The target is a helix-turn-helix DNA binding domain protein, or possibly one domain of it. The site combines a strand and loop, rich in leucine and exposed backbone, with a helix bearing both greasy and charged side chains.

Target sequence: MTTATEPKDHGVFVKTTESKRGRWLSPNGLNGLRIHALRYTEADAHRVAKSIIDDPRNRQVRGAEARPLR

The binder is a nanobody, numbered sequentially along its chain rather than by an antibody scheme.

Starting sequence: QVQLVESGGGLVQAGGSLTLSCVASGRTFGVRTEGWFRQAPGKEREFVAAISLIDGSTNYADSVKGRFTISRDDAKNTVYLQMNSLKPEETAVYYCAASHQVEPPTRAEEYDYWGQGTQVTVSS

Computed backbone of the complex, before any changes:
């Protein structure tokens, strides 16, 4: 049995045309409160952020990035 | 806030084929994995297959490998389960499920949203 997996200590922060300061990717969409952010490993948060930027259906997205939650 | 609707269930004879569909709607922005579970009467819900919506990677239960194929159509927000060479013991309610996790989980408690289920009956 391996030891620990990577900690889920990152979220994905998304800036849109309607929210220039950005909000956290959360279960119900985007939310300003960090406590509601979906938790990912650092590597997964980067992959999710890239998938959000690369999806042409996300017309209002101006940026997405992985950020530490702590 | 995410609704999942399954379709395509029905009665099929053993050895036959059936395709299930799962249409996702609502606030799907954070959904990163979709999968299928099934539950036969008197049994626990069991994992069947899952697909990552990020990179298309798949995970299958050993009992269905080589016979079932999971796929997706992003434009329609639809995931499909092609089931070939069906066996009577695969009679069950099949549930679509969705998760925020990137790597397709195999445990039901890792899935955040569930459909109502569609009945598949395989007659001998």
């Amino acid at each position: 049995m391996t030891t620990a997996t990577e900690p889920k200590d990152h979220g994905v922060f998304v800036k849109t045309t309607e929210s220039k300061r950005g909000r956290w990717l959360s279960p119900n969409g985007l939310n300003g409160l960090r406590i509601h952010a979906l938790r990912y490993t650092e590597a997964d948060a980067h992959r999710v952020a890239k998938s959000i930027i690369d999806d042409p259906r996300n017309r209002q997205v101006r940026g997405a990035e992985a950020r530490p939650l702590r | 806030q995410v609704q999942l609707v399954e379709s395509g269930g029905g009665l099929v004879q053993a050895g036959g084929s059936l395709t299930l569909s799962c249409v996702a709607s609502g606030r799907t922005f954070g959904v990163r994995t979709e999968g299928w579970f099934r539950q036969a009467p008197g049994k626990e819900r069991e994992f069947v297959a899952a697909i990552s919506l990020i990179d298309g990677s798949t995970n299958y239960a050993d009992s269905v490998k080589g016979r079932f194929t999971i796929s997706r159509d992003d434009a329609k927000n639809t995931v499909y389960l092609q089931m070939n060479s069906l066996k009577p013991e695969e009679t069950a309610v099949y549930y679509c499920a969705a998760s925020h996790q990137v790597e397709p989980p195999t445990r039901a408690e890792e899935y955040d949203y569930w459909g109502q289920g569609t009945q598949v009956t395989v007659s001998s």

Nothing here is measured: every structure and every outcome is computed.

At the start, the binder's CDR1 loop sets Phe29 among target Val14, Leu25, Leu30, Ile52, Asn58 and Val61. CDR2 meets the helix at target Val48 and Ser51, CDR3 stretches from target Pro27 to Arg47, and the framework hydrogen-bonds to target Arg57. Each step alters the working design, meaning the best one so far.

## Step 1: F29L and G30S

After F29L and G30S, the binder is predicted to hold the target more tightly than the starting design does. In CDR1, Leu29 keeps only part of phenylalanine's footprint: target Leu25, Leu30 and Ile52. Gly30 hardly reached the target, whereas Ser30 rests on Leu25 and hydrogen-bonds to the backbone of Ser26 and Pro27. Binder Arg32 also gains a hydrogen bond to target Ser51. The new bonds plausibly help, though neither substitution is tested alone. Both carry forward.

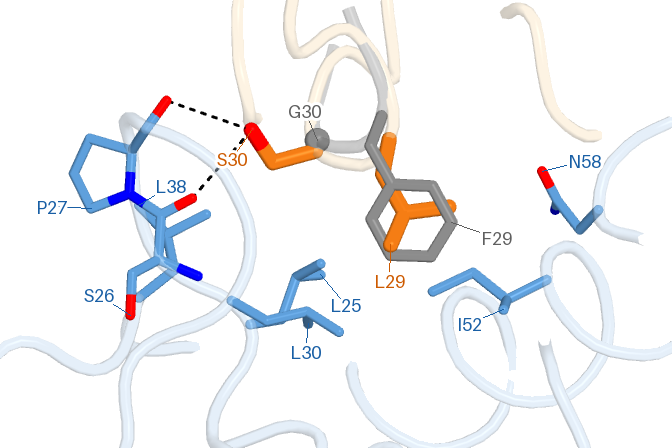
F29L and G30S near target Leu25, Ser26, Pro27 and Leu30, with old side chains gray, new ones orange and target residues blue. Each close-up shows one of several predicted models, with close polar atoms joined by dashes; only those that persist from model to model count as bonds in the text.

## Step 2: I54V and V102W

Together, I54V and V102W destabilize the predicted complex. Shortening CDR2's Ile54 keeps its contact with target Ser51 but loses Val48. In CDR3, Val102 lay against target Tyr40 and Asp44; tryptophan leaves Tyr40, hydrogen-bonds to Asp44 and touches Arg47. The lost hydrophobic packing may outweigh the new bond, and the pair is dropped.

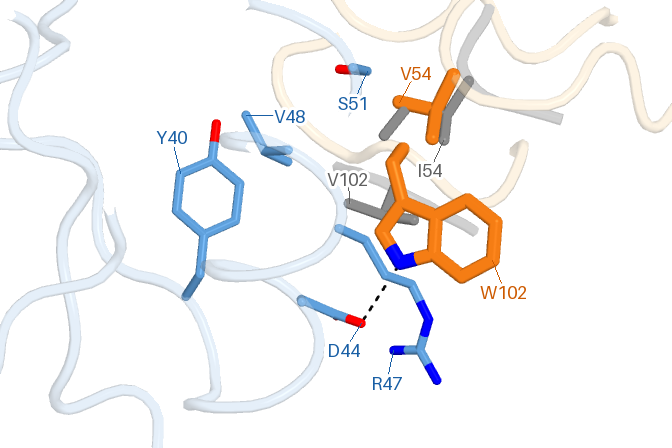
V102W and I54V beside target Tyr40, Asp44, Arg47 and Val48.

## Step 3: L29Y and S30H

Against the working design, the L29Y and S30H variant roughly ties on predicted affinity. Tyr29 keeps target Leu30 but exchanges Leu25 and Ile52 for Asn58 and Val61. His30 spreads over target Leu25, Pro27, Asn28 and Gly29, retaining the backbone bond to Pro27 only. Binder Ile54 loses target Ser51. Gains and losses seem to cancel, so the working design stays.

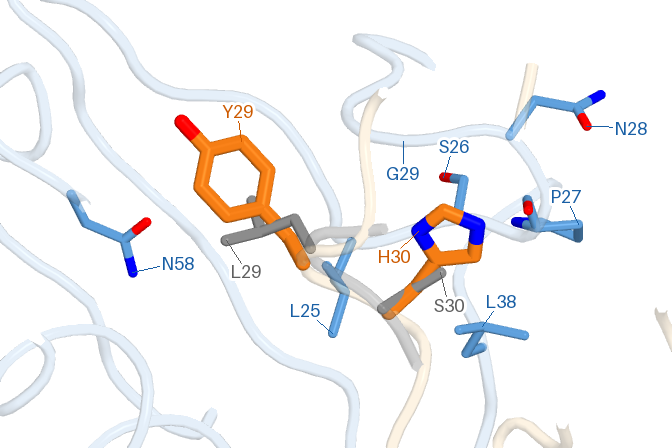
S30H and L29Y with target Leu25, Pro27, Asn28 and Asn58.

## Step 4: L29Y and I54L

When L29Y and I54L are modeled, the complex is destabilized. Tyr29 touches target Leu25 and Leu30 but not Ile52, while Leu54 leaves target Val48 and Ser51 for Arg47. Both give up a hydrophobic partner on the helix, which may explain the loss. Neither is kept.

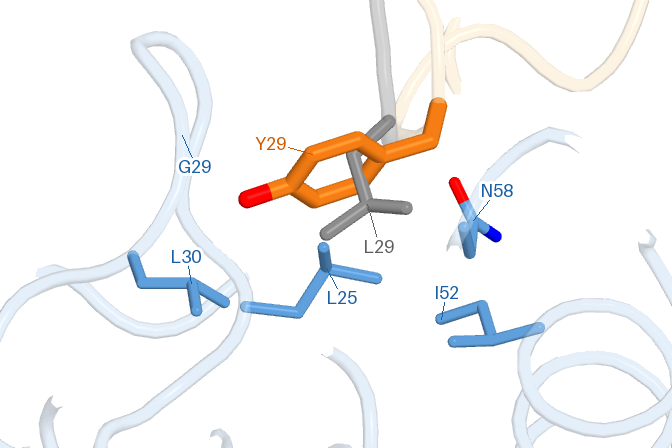
L29Y among target Leu25, Leu30 and Ile52.

## Step 5: I54L, H100M and V102H

My read on I54L, H100M and V102H is a probable large loss in predicted affinity. The variant has no reliable placement, so only the old contacts can guide us. In CDR3, His100 lay against target Pro27 and Leu38, with a backbone hydrogen bond to Tyr40. Changing it along with Ile54 and Val102 disturbs much of the interface at once, and all three are discarded.

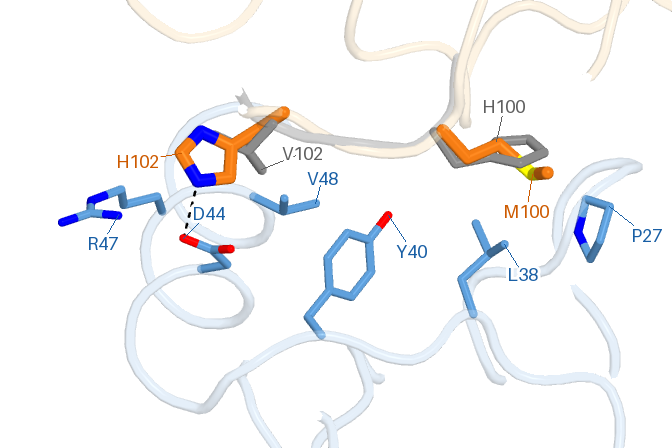
H100M and V102H near target Pro27, Leu38, Tyr40 and Asp44.

## Step 6: L29Y and S30G

The predicted affinity of the L29Y and S30G variant comes out behind the working design's. Tyr29 sits much as in step 3, adding a hydrogen bond to target Gln60, and binder Ile54 again loses target Ser51. Gly30 only grazes the target and gives up serine's backbone bonds. This rejected variant differs from step 3 only at position 30, suggesting that a hydrogen-bonding side chain is valuable there.

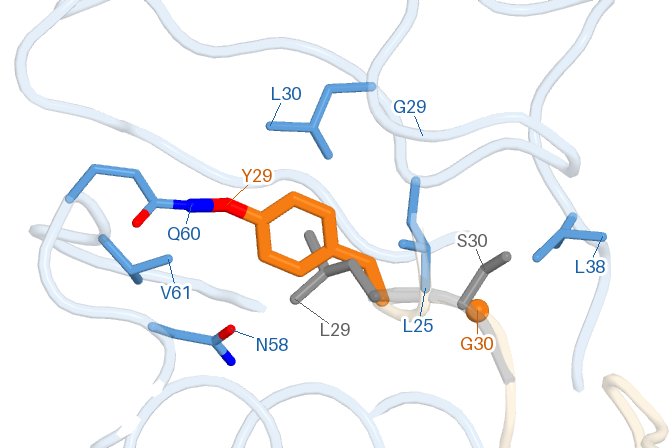
L29Y and S30G with target Leu25, Leu30, Asn58 and Gln60.

## Step 7: R27Q and L29R

After R27Q and L29R, the binder is expected to hold on far more loosely, and its position is uncertain. CDR1's Arg27 had hydrogen-bonded to the backbone of target Asn28 and touched Gly29. Glutamine shortens that reach, while Arg29 brings a charge to leucine's greasy patch. Burying charge is costly, making L29R a suspect, but either could be responsible. Neither stays.

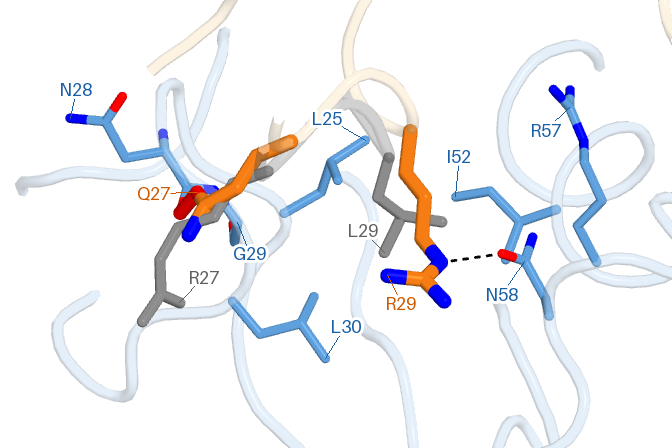
L29R and R27Q near target Leu25, Asn28, Leu30 and Ile52.

## Step 8: L29E and R32P

L29E with R32P greatly destabilizes the predicted complex, leaving no trustworthy arrangement to inspect. Glutamate offers the opposite charge to the same hydrophobic patch. Proline removes the side chain that reached target Val48 and Ser51, and it may also distort CDR1. The working design is unchanged.

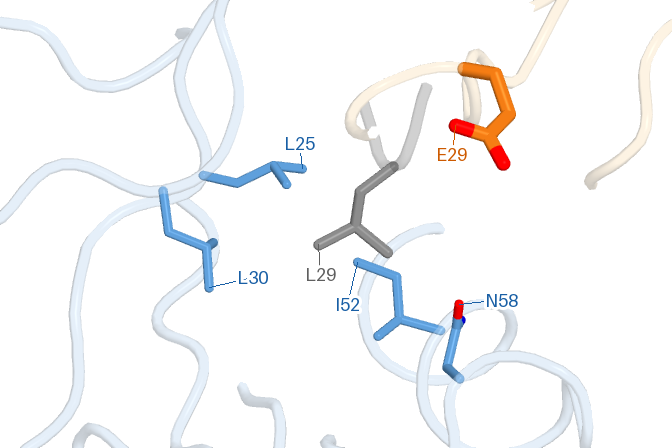
L29E, laid onto the earlier design's pose, with target Leu25, Leu30 and Ile52.

## Step 9: S30F

Against the working design, S30F loses heavily on predicted affinity and is set aside. No dependable binding geometry emerges, but this time one substitution is responsible. Phenylalanine cannot replace serine's hydrogen bonds to target Ser26 and Pro27. Since histidine is tolerated in step 3, at least alongside Tyr29, lost polarity seems a better explanation than size alone.

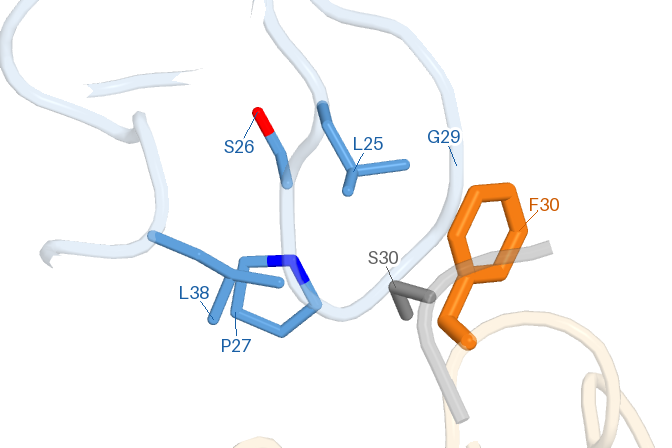
S30F beside target Leu25, Ser26 and Pro27.

## Step 10: L29E, V102T and Y113S

When L29E, V102T and Y113S are modeled, the complex is strongly destabilized and the docking is unresolved. Besides charging position 29, this set puts a hydroxyl where Val102 met target Tyr40. It also removes CDR3's Tyr113, whose hydrogen bond to the target's Pro27 backbone is probably beyond serine's reach. Blame cannot be divided, and none is retained.

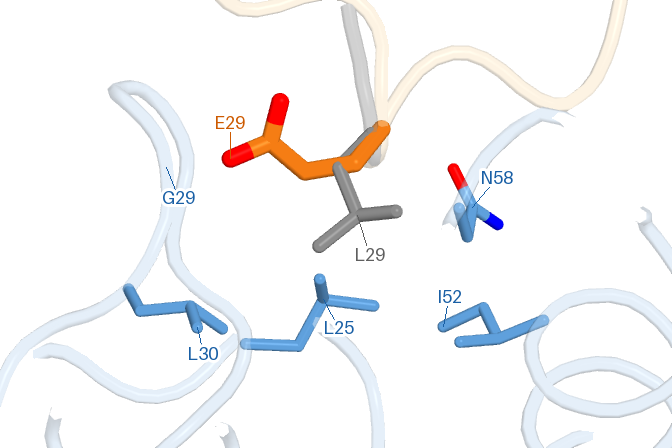
L29E, placed on the earlier design's pose, near target Leu25, Leu30 and Ile52.

## Step 11: H100S and V102K

I read H100S and V102K as a likely steep drop in predicted affinity, with no convincing model of the complex. Serine offers little surface to cover target Pro27 and Leu38. Lysine might pair with target Asp44, but Arg47 is close by and valine's compact fit against Tyr40 would be lost. The pair is rejected.

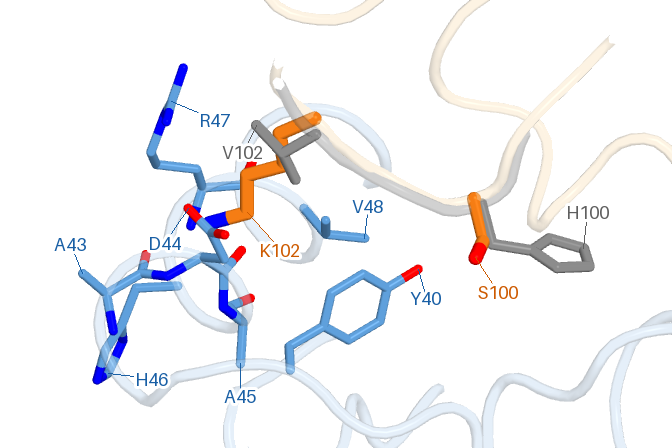
H100S and V102K, overlaid on the earlier design's pose, with target Tyr40, Asp44 and Arg47.

## Step 12: R32M

The computed affinity of the R32M variant comes out ahead of the working design's. Methionine keeps arginine's contact with target Val48 and gives up the hydrogen bond to Ser51. A neutral side chain probably suits this spot, beside a hydrophobic residue and near the target's positive Arg47. Met32 joins the working design.

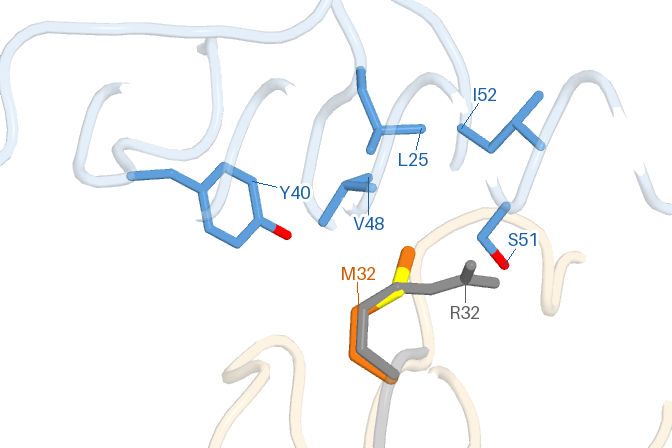
R32M with target Tyr40, Val48 and Ser51.

## Step 13: I54W

After I54W, the binder is predicted to grip more loosely than the working design does. Ile54 now lies against target Arg47 and Val48, and tryptophan trades Val48 for Lys50. Binder Asp55 loses its salt bridge to target Arg47, and binder Val102 loses target Tyr40. The large ring appears to unsettle neighboring contacts, so isoleucine stays.

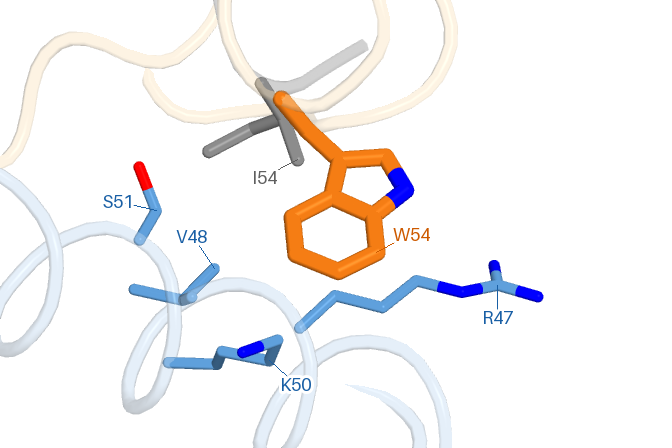
I54W against target Arg47, Val48 and Lys50.

## Step 14: M32T and D55T

M32T with D55T stabilizes the predicted complex. Where methionine packed against target Val48, Thr32 only brushes Val48 and Tyr40. In CDR2, Thr55 gives up aspartate's salt bridge and scarcely meets target Arg47. Binder Arg27 also comes near the like-charged target Arg57. These contacts do not explain the gain, but both substitutions carry forward.

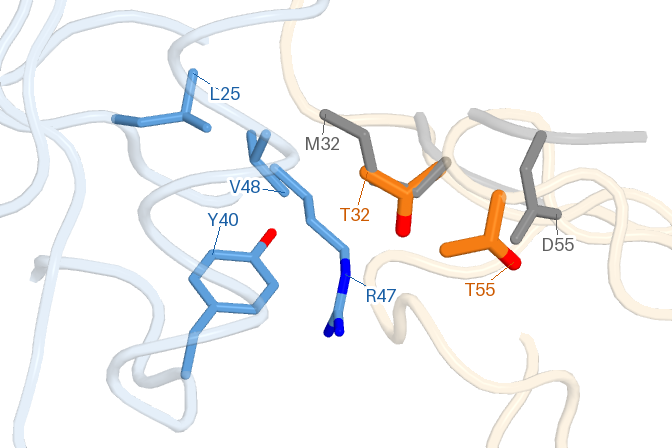
M32T and D55T near target Tyr40, Arg47 and Val48.

## Step 15: I54F and Y113L

Against the working design, the I54F and Y113L variant loses badly on predicted affinity and cannot be placed with confidence. Phenylalanine may crowd the helix at target Arg47 and Val48, and Leu113 has no hydroxyl to bond with the target's Pro27 backbone. Either could matter, and both are dropped.

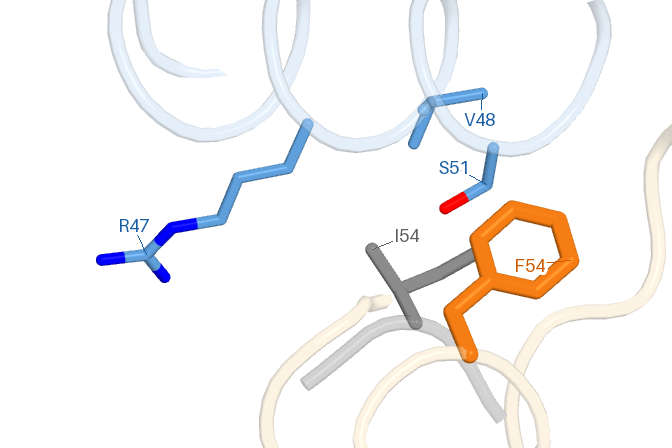
I54F beside target Arg47, Val48 and Ser51.

## Step 16: E34M

When E34M is modeled, the complex is essentially unaffected. Neither side chain at this CDR1 position makes lasting contact with the target, which fits the tie. Elsewhere, binder Arg27 moves from target Arg57 onto Asn28, and the backbone bond to Arg57 passes from binder Asp74 to Ala75. Glu34 stays.

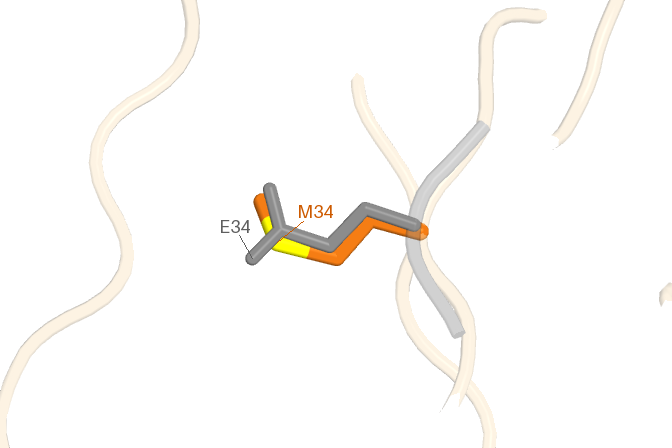
E34M, with no target residue close enough to draw.

## Step 17: S30L

S30L looks to me like a large loss in predicted affinity. Leucine touches target Leu25, Asn28 and Gly29 but forfeits the backbone bonds to Ser26 and Pro27. Even easing the repulsion between binder Arg27 and target Arg57 does not compensate. As with phenylalanine, a greasy side chain seems a poor partner for exposed backbone, so serine remains.

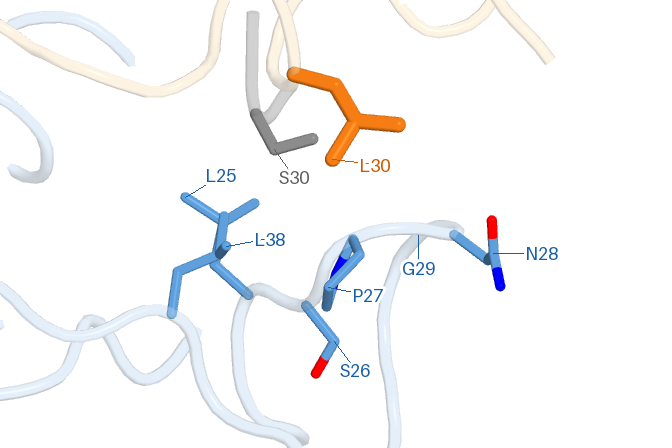
S30L with target Leu25, Ser26, Pro27 and Asn28.

## Step 18: R27Y, T55W and H100L

The expected affinity of the R27Y, T55W and H100L variant falls far behind, and its orientation on the target is unclear. In the working design, binder Arg27 forms a salt bridge with the target's own Asp55, near Arg57; tyrosine cannot do so. Trp55 adds bulk near target Arg47, and Leu100 removes the ring that lay on target Pro27 and Leu38. No single cause can be picked out, and none is kept.

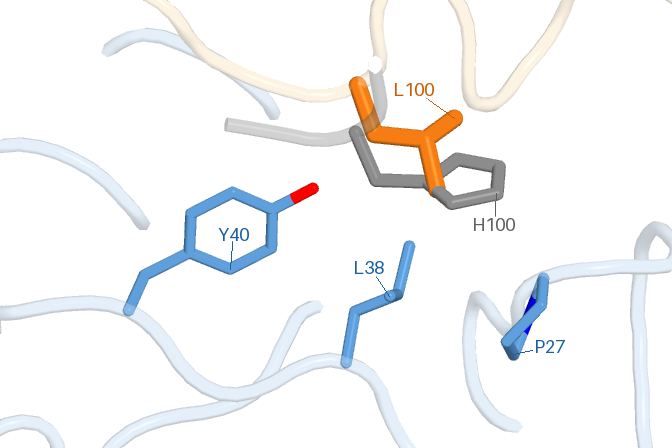
H100L near target Pro27, Leu38 and Tyr40.

## Step 19: T32M, I54P and D112N

After T32M, I54P and D112N, the binder is predicted to hold on more tightly than the working design does. Met32 restores packing against target Val48. Pro54 keeps target Arg47, exchanges Val48 for Ser51, and may stiffen CDR2. In CDR3, position 112 loses its charge but has no stable target contact before or after. Binder Arg27 leaves target Arg57 to rest on Asn28 and bond to its backbone. The credit cannot be separated, and all three are kept.

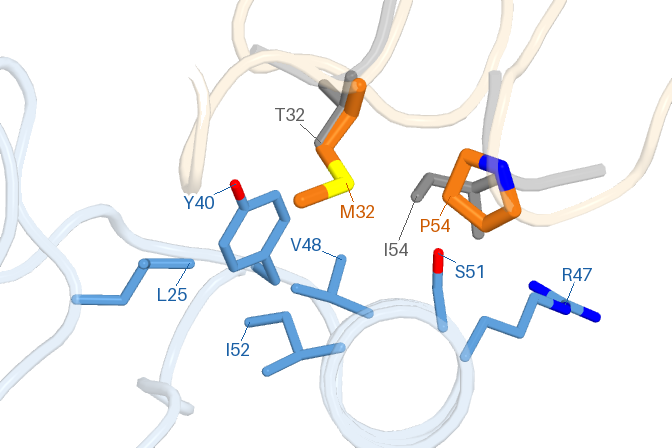
I54P and T32M with target Arg47, Val48 and Ser51.

## What the target wants

The best design overall comes from step 19 and carries F29L, G30S, R32M, I54P, D55T and D112N. It is predicted to bind far better than the start, with a confidently modeled interface.

Final sequence: QVQLVESGGGLVQAGGSLTLSCVASGRTLSVMTEGWFRQAPGKEREFVAAISLPTGSTNYADSVKGRFTISRDDAKNTVYLQMNSLKPEETAVYYCAASHQVEPPTRAEEYNYWGQGTQVTVSS

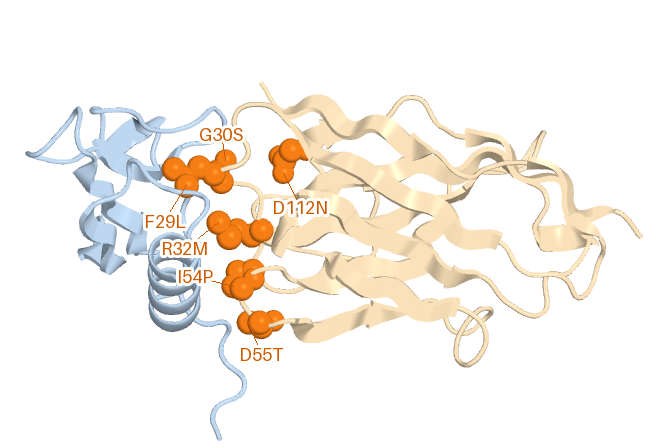
The whole final complex, with the target pale blue, the binder pale orange and side chains that differ from the start as orange spheres.

In CDR1, the predictions favor leucine at position 29 against target Leu25, Leu30 and Ile52, and a hydrogen-bonding residue, preferably serine, at 30 for the Ser26 and Pro27 backbone. At 32 they favor a neutral side chain, such as methionine on target Val48. In CDR2, proline or isoleucine at 54 appears to suit the helix, and the salt bridge from position 55 seems dispensable.

They also favor keeping binder Arg27 by target Asn28, His100 on Pro27 and Leu38, Val102 on Tyr40 and Asp44, and Tyr113 bonded to Pro27, although these are only ever changed in combination. Framework Asp74 and Asn77 bond to target Arg57 but go untested, as does the nearby, like-charged binder Arg72.

The clearest things to avoid are greasy side chains at 30 and tryptophan at 54. Charge at 29 and phenylalanine at 54 also look risky, though that evidence comes only from combined substitutions.